Client: The target is a PAS/PAC sensor hybrid histidine kinase from the Parcubacteria group.

Target sequence: MTDTKKHTVLVVEDEMATALAMGSALEQEGYEVLRAADGEEGLRVALEKHPEVLLVDLKLPKMSGMDMIHALREDAWGKTARVVILTNVSDMGSLQAAMMNDTFYYLIKSDSSVADVIRAVATQLAPSA

Starting minibinder sequence: SRIVAEVDRKNAAVLASGLSPAEKRRRIRQISVDGLDEMRKQGAPARALVDSANRWAQLIAAQ

This is the structural model for those sequences.
Amino acid sequence: MTDTKKHTVLVVEDEMATALAMGSALEQEGYEVLRAADGEEGLRVALEKHPEVLLVDLKLPKMSGMDMIHALREDAWGKTARVVILTNVSDMGSLQAAMMNDTFYYLIKSDSSVADVIRAVATQLAPSA
Amino acid sequence: SRIVAEVDRKNAAVLASGLSPAEKRRRIRQISVDGLDEMRKQGAPARALVDSANRWAQLIAAQ
């Protein structure tokens, strides 16, 4: 029996099958899931709903995931929002740039199962002590 | 790898110092980012880059 508060996760992923699979698995684990299919929608939903964890694909239409995150960090709440980045092998060059001014958790899409996604989200929500 | 071990050694020295948490975070970030760049230039596989990045990010967050 769930209690009164769920942690909220925003999934920003343009591939419908992937977004549905990740979202359904997170819902099964007891999370409230918000979804966005592009970076512009992702940014708007994040700033309106203040999800506790954002799961963001770097390759998104309209606004890239990194551009979305940069814009998010301009907002006072968004400055410290917890982000898990979904990346592929071709995006490794952006890893150090992302880490230079910010702290992220990374998953490689081709190497990550749904269980890895769930673990990454849980890690972001774990108490720091 | 040799680079990972060197980064870990440098970061351990920063953790053992009397620096403030903010200064520890700043220094660990710089050391770790420099290490990731060197690993990438040496052709490290994507999994190694991501594993190291995540481990060092958790270290920074703990400060």
């Amino acid at each position: 029996m769930t209690d009164t508060k769920k942690h909220t996760v925003l999934v920003v992923e343009d591939e419908m099958a992937t977004a549905l699979a990740m979202g359904s698995a997170l819902e099964q684990e007891g999370y409230e899931v918000l979804r966005a299919a592009d970076g512009e929608e992702g940014l708007r939903v994040a700033l309106e709903k203040h999800p506790e964890v954002l799961l963001v694909d770097l390759k998104l239409p309209k606004m890239s995931g990194m551009d979305m995150i940069h814009a998010l960090r301009e907002d006072a709440w968004g400055k410290t929002a917890r982000v898990v980045i979904l990346t592929n092998v071709s995006d490794m060059g952006s890893l150090q740039a992302a880490m230079m001014n910010d702290t992220f958790y990374y998953l490689i899409k081709s190497d990550s199962s749904v269980a890895d996604v769930i673990r990454a989200v849980a890690t972001q929500l774990a108490p720091s002590a | 790898s040799r680079i990972v071990a060197e980064v870990d050694r440098k970061n351990a020295a920063v953790l053992a110092s009397g620096l403030s948490p903010a200064e520890k975070r700043r220094r660990i970030r710089q050391i770790s980012v420099d290490g990731l760049d060197e690993m990438r230039k040496q052709g490290a596989p994507a999994r190694a880059l991501v594993d190291s990045a995540n481990r060092w990010a958790q270290l920074i967050a703990a400060q």

Consultant: All the structures and outcomes we discuss are computed predictions, not measurements.

Client: The first mutant has Leu36→Phe in the binder's second helix and Asn54→Lys in its third. Leu36 grazes target Gln96 and Met99, while Asn54 rests against target Tyr105 and Tyr106 and hydrogen-bonds to the Tyr106 backbone. What happens?

Consultant: It is predicted to bind far worse, so the starting design remains the incumbent. No reliable bound arrangement emerges. Lysine may forfeit the backbone bond, or phenylalanine may crowd the interface, but their effects cannot be separated.

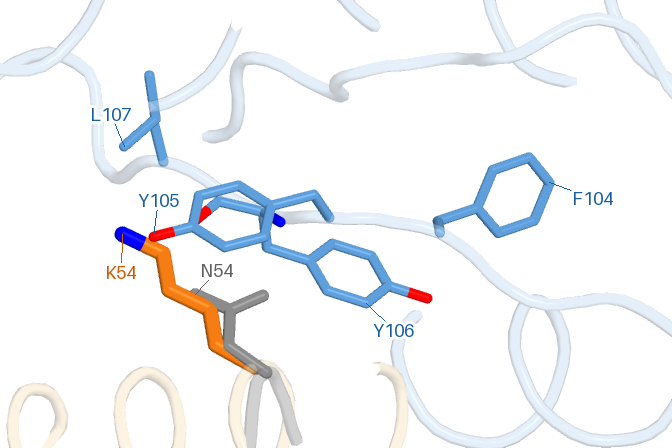
Asn54→Lys overlaid on the earlier design's pose, with the old side chain gray, the new one orange, and target Phe104, Tyr105, Tyr106 and Leu107 blue. Each close-up shows one of several predicted models, with close polar atoms joined by dashes; the text follows the consensus of the predictions, so the two can differ.

Client: What about Asp37→Ser with Arg40→His, both in helix 2? Asp37 hydrogen-bonds to target Gln96, and Arg40 only brushes target Met92, Gly93 and Gln96.

Consultant: The modelled interface improves, and both substitutions are kept. His40 settles against target Met92, while Ser37 makes only light contact. Binder Leu36 also meets Met92, as Ala46 and Val50 release it. Binder Arg29 trades its hydrogen bond to target Thr103 for a salt bridge with Asp102 and packing against Met99. This rearrangement may explain the gain, though neither substitution is tested alone.

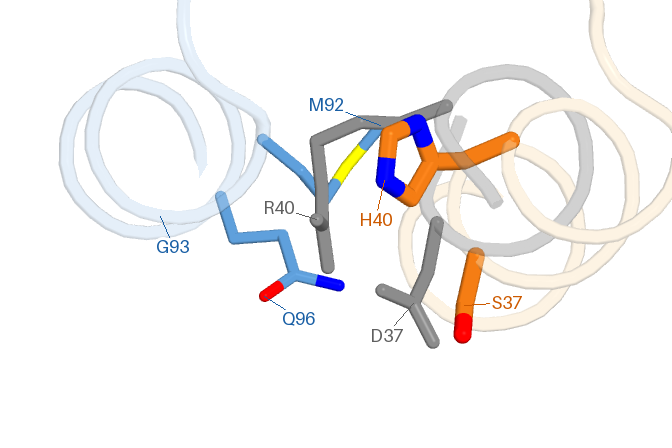
Arg40→His and Asp37→Ser beside target Met92, Gly93 and Gln96.

Client: In helix 3, Leu49 lies against target Met92, and Ala53 just reaches target Met99. How do Leu49→Lys and Ala53→Lys fare?

Consultant: Predicted binding is worse, and the incumbent stays. Lys49 still meets Met92, and Lys53 reaches target Ala98, Met99 and Tyr106 and hydrogen-bonds to Thr103, while binder Val33 loses target Gln96. Burying charged groups against this largely nonpolar surface probably costs more than the added contacts repay.

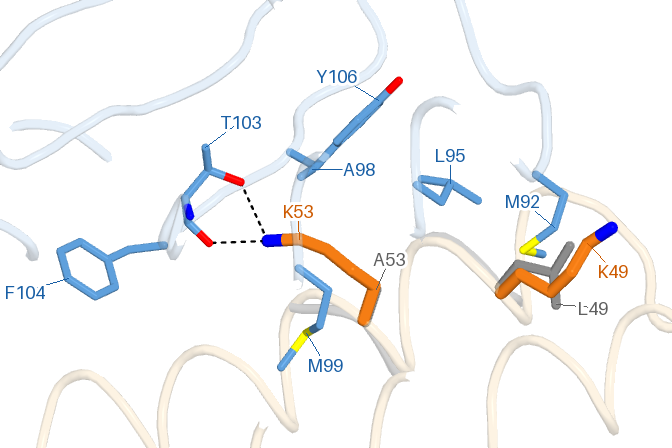
Ala53→Lys and Leu49→Lys among target Met92, Ala98, Met99, Thr103 and Tyr106.

Client: Suppose the pair is Ala53→Val and Ala57→Ser. Both alanines skim target Met99, and Ala57 also skims target Thr103.

Consultant: This mutant is predicted to bind better and becomes the incumbent. Val53 nestles against target Leu95 and Met99, whereas Ser57 remains peripheral. Binder Leu36 gains Leu95 too, and Ser37 forms a hydrogen bond to target Gln96. Valine plausibly fills hydrophobic space that alanine leaves open, although serine may contribute.

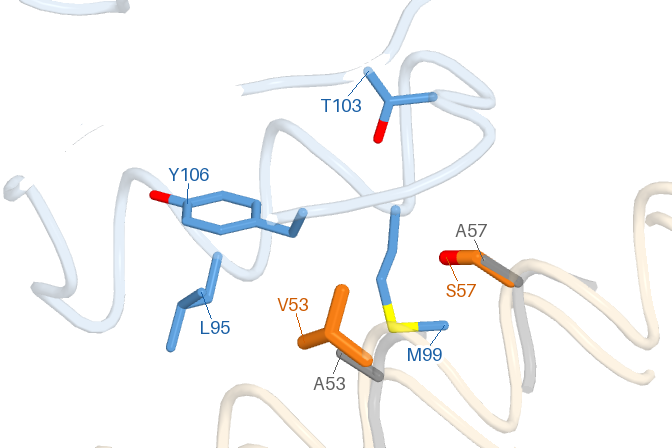
Ala53→Val and Ala57→Ser with target Leu95, Met99, Thr103 and Tyr106.

Client: Ser37 now has that bond to target Gln96, and Arg47 in helix 3 forms a salt bridge with target Asp111. What follows from Ser37→Asn and Arg47→Tyr?

Consultant: Predicted binding is essentially unchanged, so neither is adopted. Asn37 preserves the hydrogen bond, Tyr47 has no lasting contact with the target, and binder Trp56 gains packing against target Met99. Either neutral polar residue seems to serve at 37, and the salt bridge is perhaps dispensable, unless gains and losses cancel.

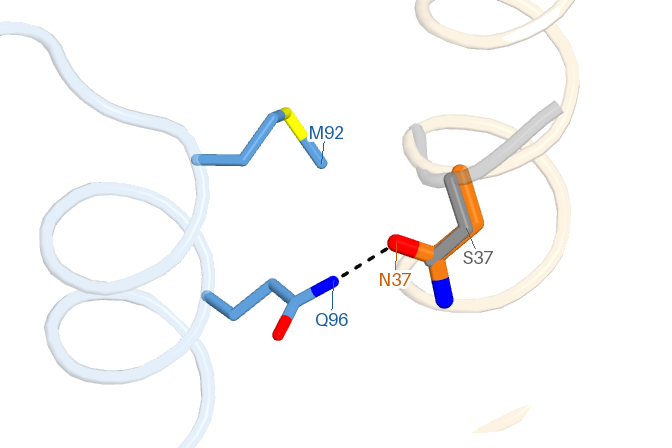
Ser37→Asn near target Met92 and Gln96.

Client: And Arg29→Lys with Val53→Ile? Arg29, in helix 2, leans on target Met100 and pairs with Asp102, while Val53 contacts target Leu95 and Met99.

Consultant: The modelled interface deteriorates sharply, and both are dropped. The new residues retain those partners, and Lys29 adds Met99. Binder Val33 regains target Gln96, but Leu36 loses target Leu95. These small differences do not readily explain so large a decline; the exact side-chain shape may matter at either position.

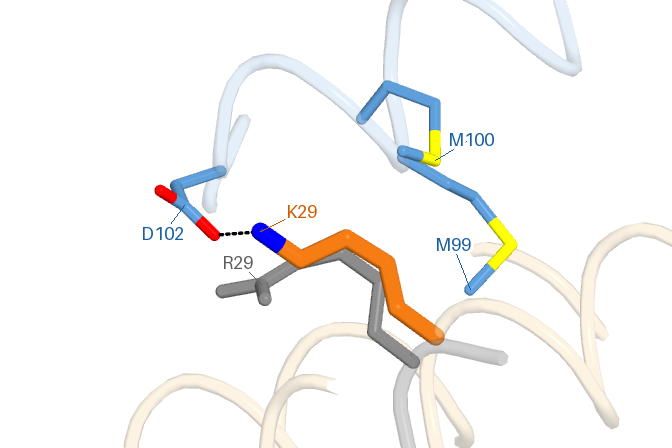
Arg29→Lys beside target Met99, Met100 and Asp102.

Client: What does Asn54→Ile do alone? The asparagine still lies against target Tyr105 and Tyr106, bonded to the latter's backbone.

Consultant: Binding is predicted to be far worse, so Asn54 stays. The mutant cannot be placed on the target with confidence. Isoleucine's side chain cannot hydrogen-bond, which suggests that the link to the target strand helps position the binder.

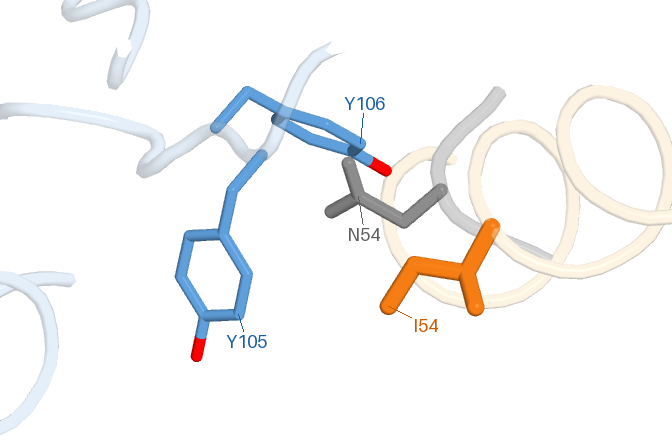
Asn54→Ile with target Tyr105 and Tyr106.

Client: One helical turn along, Gln58 hydrogen-bonds to the backbone of target Phe104 and contacts Tyr105. How does Gln58→Leu compare?

Consultant: The prediction is for much worse binding, and the incumbent holds. Leu58 touches target Tyr105 and Thr123 but cannot make the backbone bond. The binder shifts, its Arg29 losing the salt bridge to target Asp102 and its Leu49 losing target Met92. Removing a polar attachment here may disturb the alignment of both helices.

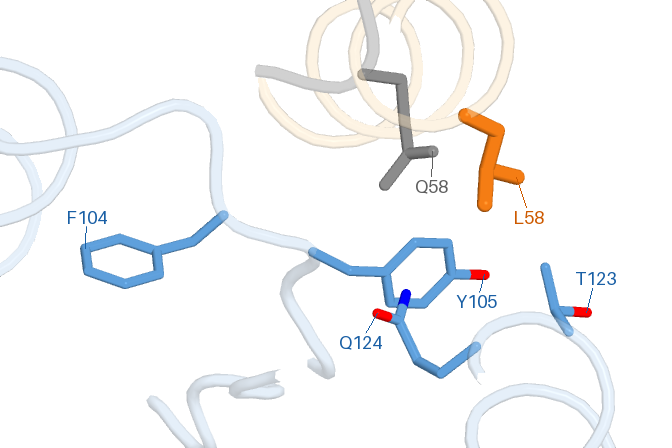
Gln58→Leu among target Phe104, Tyr105, Thr123 and Gln124.

Client: Consider Arg47→Ala and Val53→Pro. These replace the partner of target Asp111 and the side chain resting on target Leu95 and Met99.

Consultant: There is a large deterioration in the modelled interface, and neither is retained. No dependable complex is predicted. Proline lacks the backbone amide hydrogen a helix needs, so distortion of helix 3 is a likely cause, though losing Arg47 may add to it.

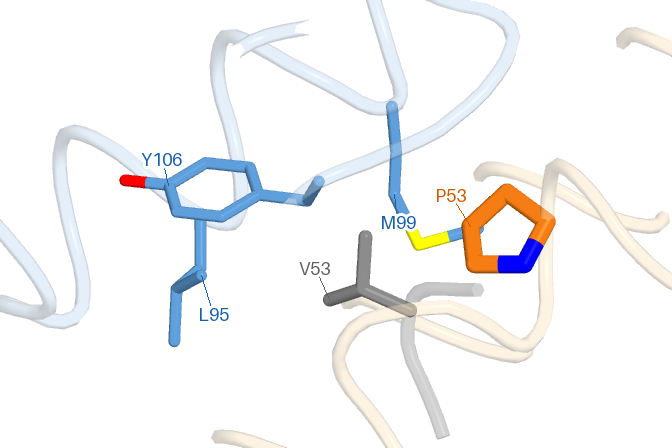
Val53→Pro overlaid on the earlier design's pose, near target Leu95, Met99 and Tyr106.

Client: What about Arg29→Leu and Val33→His in helix 2? Arg29 engages target Met100 and Asp102, and Val33 sits against target Met99 and Met100.

Consultant: This pair is predicted to bind far worse and is set aside. Its placement is too uncertain for contacts to be assigned. Leucine cannot form the salt bridge, and histidine may be too bulky or polar beside the methionines; either could be responsible.

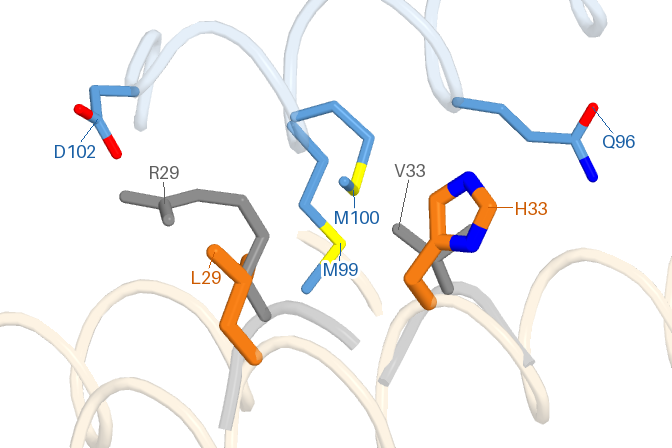
Val33→His and Arg29→Leu with target Gln96, Met99, Met100 and Asp102.

Client: Binder Leu36 currently contacts target Met92, Leu95 and Gln96. What is the effect of Leu36→Arg?

Consultant: Predicted binding falls steeply, so leucine remains. The mutant finds no convincing position on the target. This lone substitution suggests that the hydrophobic patch cannot accommodate a long, charged side chain here.

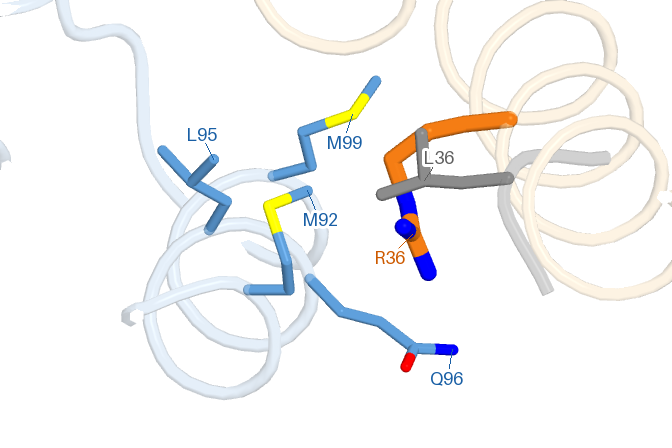
Leu36→Arg facing target Met92, Leu95, Gln96 and Met99.

Client: Ser32 in helix 2 rests on target Met99, which Trp56 in helix 3 touches lightly. How do Ser32→Ile and Trp56→Tyr turn out?

Consultant: The modelled interface deteriorates, leaving the incumbent in place. Both new residues meet Met99 much as before. Binder Val33 exchanges target Met99 for Gln96, Leu36 loses target Leu95, and Val53 gains target Tyr106. Extra bulk at 32 might unsettle neighbouring packing, but the smaller ring at 56 could also matter.

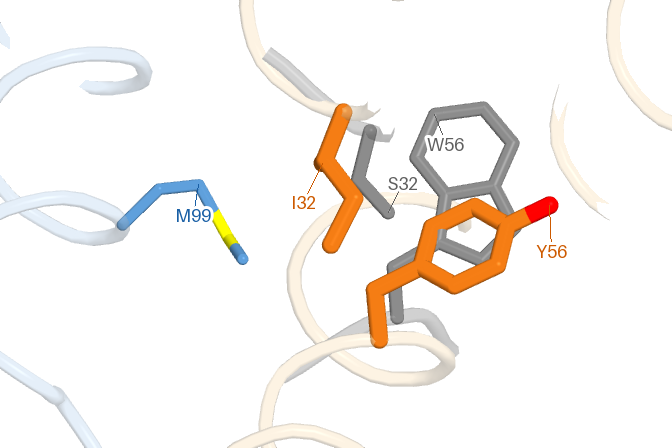
Ser32→Ile and Trp56→Tyr around target Met99.

Client: Another mutant combines Ile28→Leu with Ser32→Gly. Ile28, also in helix 2, has no persistent target contact, and Ser32 again starts against target Met99.

Consultant: Better binding is predicted, and both join the incumbent. Leu28 stays clear of the target, and Gly32 scarcely reaches Met99. Binder Leu36 now meets that methionine, while Val33 leaves it to lie against target Gln96, bonding to it through the valine's backbone. Removing the side chain at 32 may let the helix seat more snugly, though an indirect effect of Leu28 is possible.

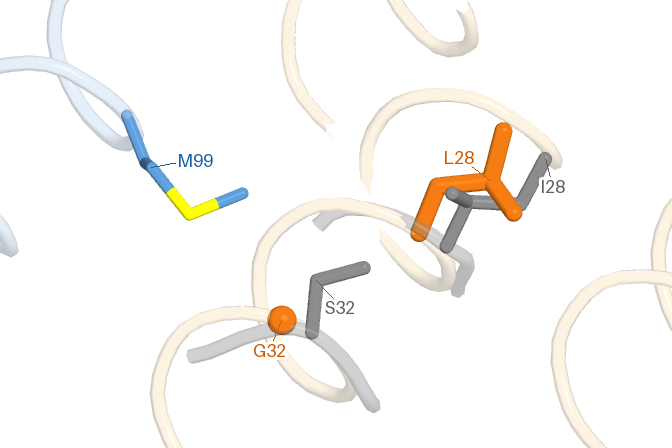
Ser32→Gly and Ile28→Leu with target Met99.

Client: Ala46 in helix 3 makes glancing contact with Ser90 in a target loop. Does Ala46→Val change anything?

Consultant: It improves the modelled interface and is carried forward. Val46 still only grazes Ser90, and binder Val50 loses contact with target Leu95. The gain belongs to this substitution, but the contacts do not explain it.

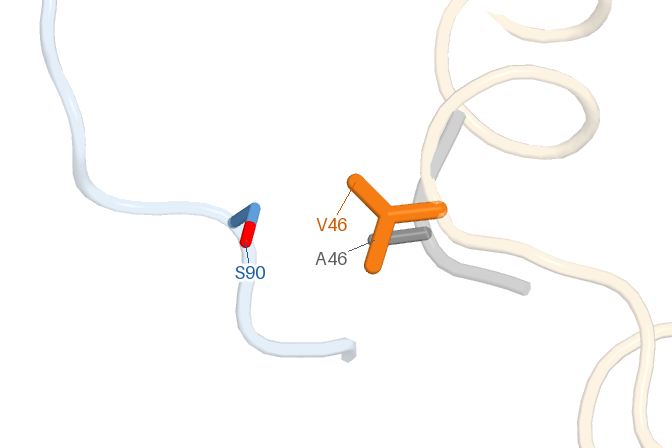
Ala46→Val beside target Ser90.

Client: His40 lies against target Met92. What if His40→Arg restores the starting residue?

Consultant: The two are predicted to bind about equally, so histidine stays. Arg40 also rests on Met92, while binder Val50 loses target Tyr106. This hints that Asp37→Ser matters more in the earlier paired gain, although the surrounding sequence now differs.

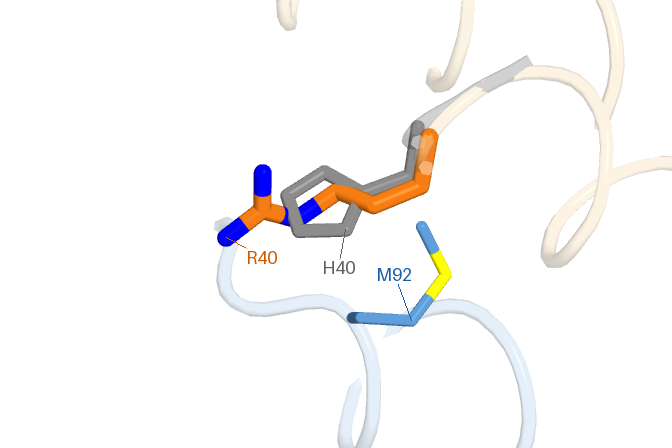
His40→Arg next to target Met92.

Client: How about Val46→Thr with Asn54→Met? Val46 brushes target Ser90, and Asn54 contacts target Tyr105 and Tyr106, with its backbone bond to the latter.

Consultant: The modelled interface becomes far worse, and neither is kept. Thr46 sits much like valine. Met54 retains Tyr105 but loses both the packing and the bond with Tyr106, although binder Ser57 gains target Phe104. The missing bond is a likely cause, consistent with the lysine and isoleucine mutants at 54, but threonine may share responsibility.

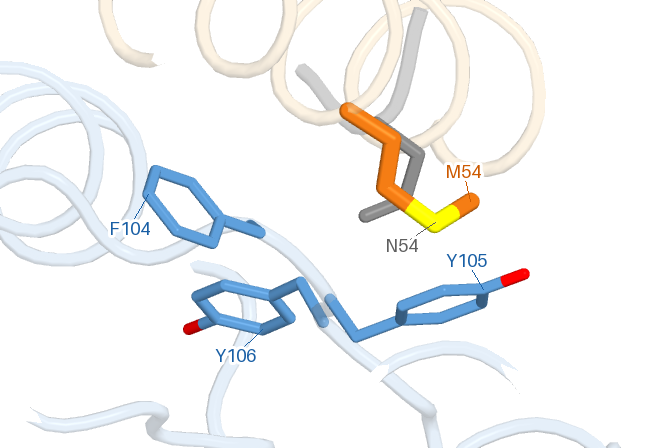
Asn54→Met alongside target Phe104, Tyr105 and Tyr106.

Client: And Arg29→Asp with Leu36→Phe? Arg29 contacts target Met100 and Asp102, while Leu36 fits against target Leu95, Gln96 and Met99.

Consultant: This mutant is predicted to bind much worse than the incumbent and is discarded. It has no well-defined bound position. Aspartate could repel Asp102, and phenylalanine could overfill leucine's space. Both mutants containing Phe36 fare poorly, but each carries another suspect substitution.

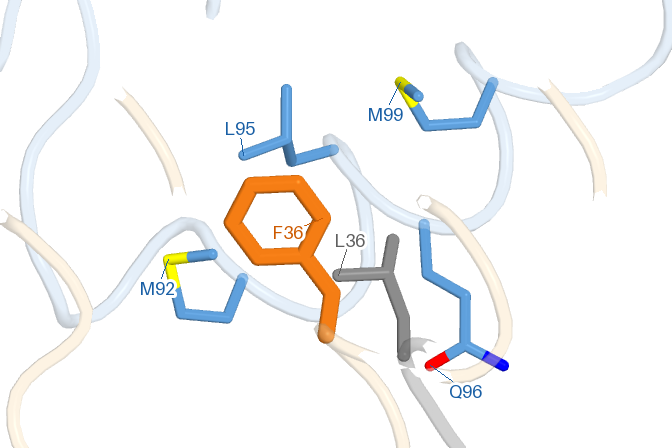
Leu36→Phe amid target Met92, Leu95, Gln96 and Met99.

Client: Which design is best overall?

Consultant: The one carrying Ile28→Leu, Ser32→Gly, Asp37→Ser, Arg40→His, Ala46→Val, Ala53→Val and Ala57→Ser. It is predicted to bind far better than the start, with a confidently modelled interface.

Final sequence: SRIVAEVDRKNAAVLASGLSPAEKRRRLRQIGVDGLSEMHKQGAPVRALVDSVNRWSQLIAAQ

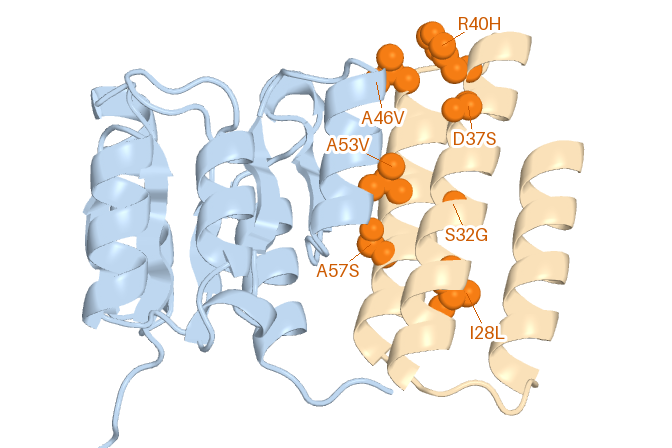
The whole final complex, with the target pale blue, the binder pale orange and side chains that differ from the start as orange spheres.

Client: So what does this target want from a binder?

Consultant: The predictions favor moderately sized hydrophobic side chains against the target's helical patch of Met92, Leu95, Met99 and Met100. Binder Val33, Leu36, Leu49 and Val53 supply these, with Trp56 alongside. Binder Val50 extends the packing to target Tyr106 and Ile108, and Ala61 to target Phe104.

Around that core, they favor specific polar partners: Asn54 for the target's Tyr106 backbone, Arg29 for target Asp102, and serine or asparagine at 37 for target Gln96. Glutamine is preferred to leucine at 58, although it is not among the final design's main contacts. Histidine and arginine both suit 40, valine outperforms alanine at 46, and glycine at 32 is favored together with Leu28.

They argue against charge in the core, nonpolar replacements at 54 or 58, and proline within helix 3. Replacing Arg29 or enlarging Leu36 or Val53 also looks risky, though much of that evidence comes from paired substitutions.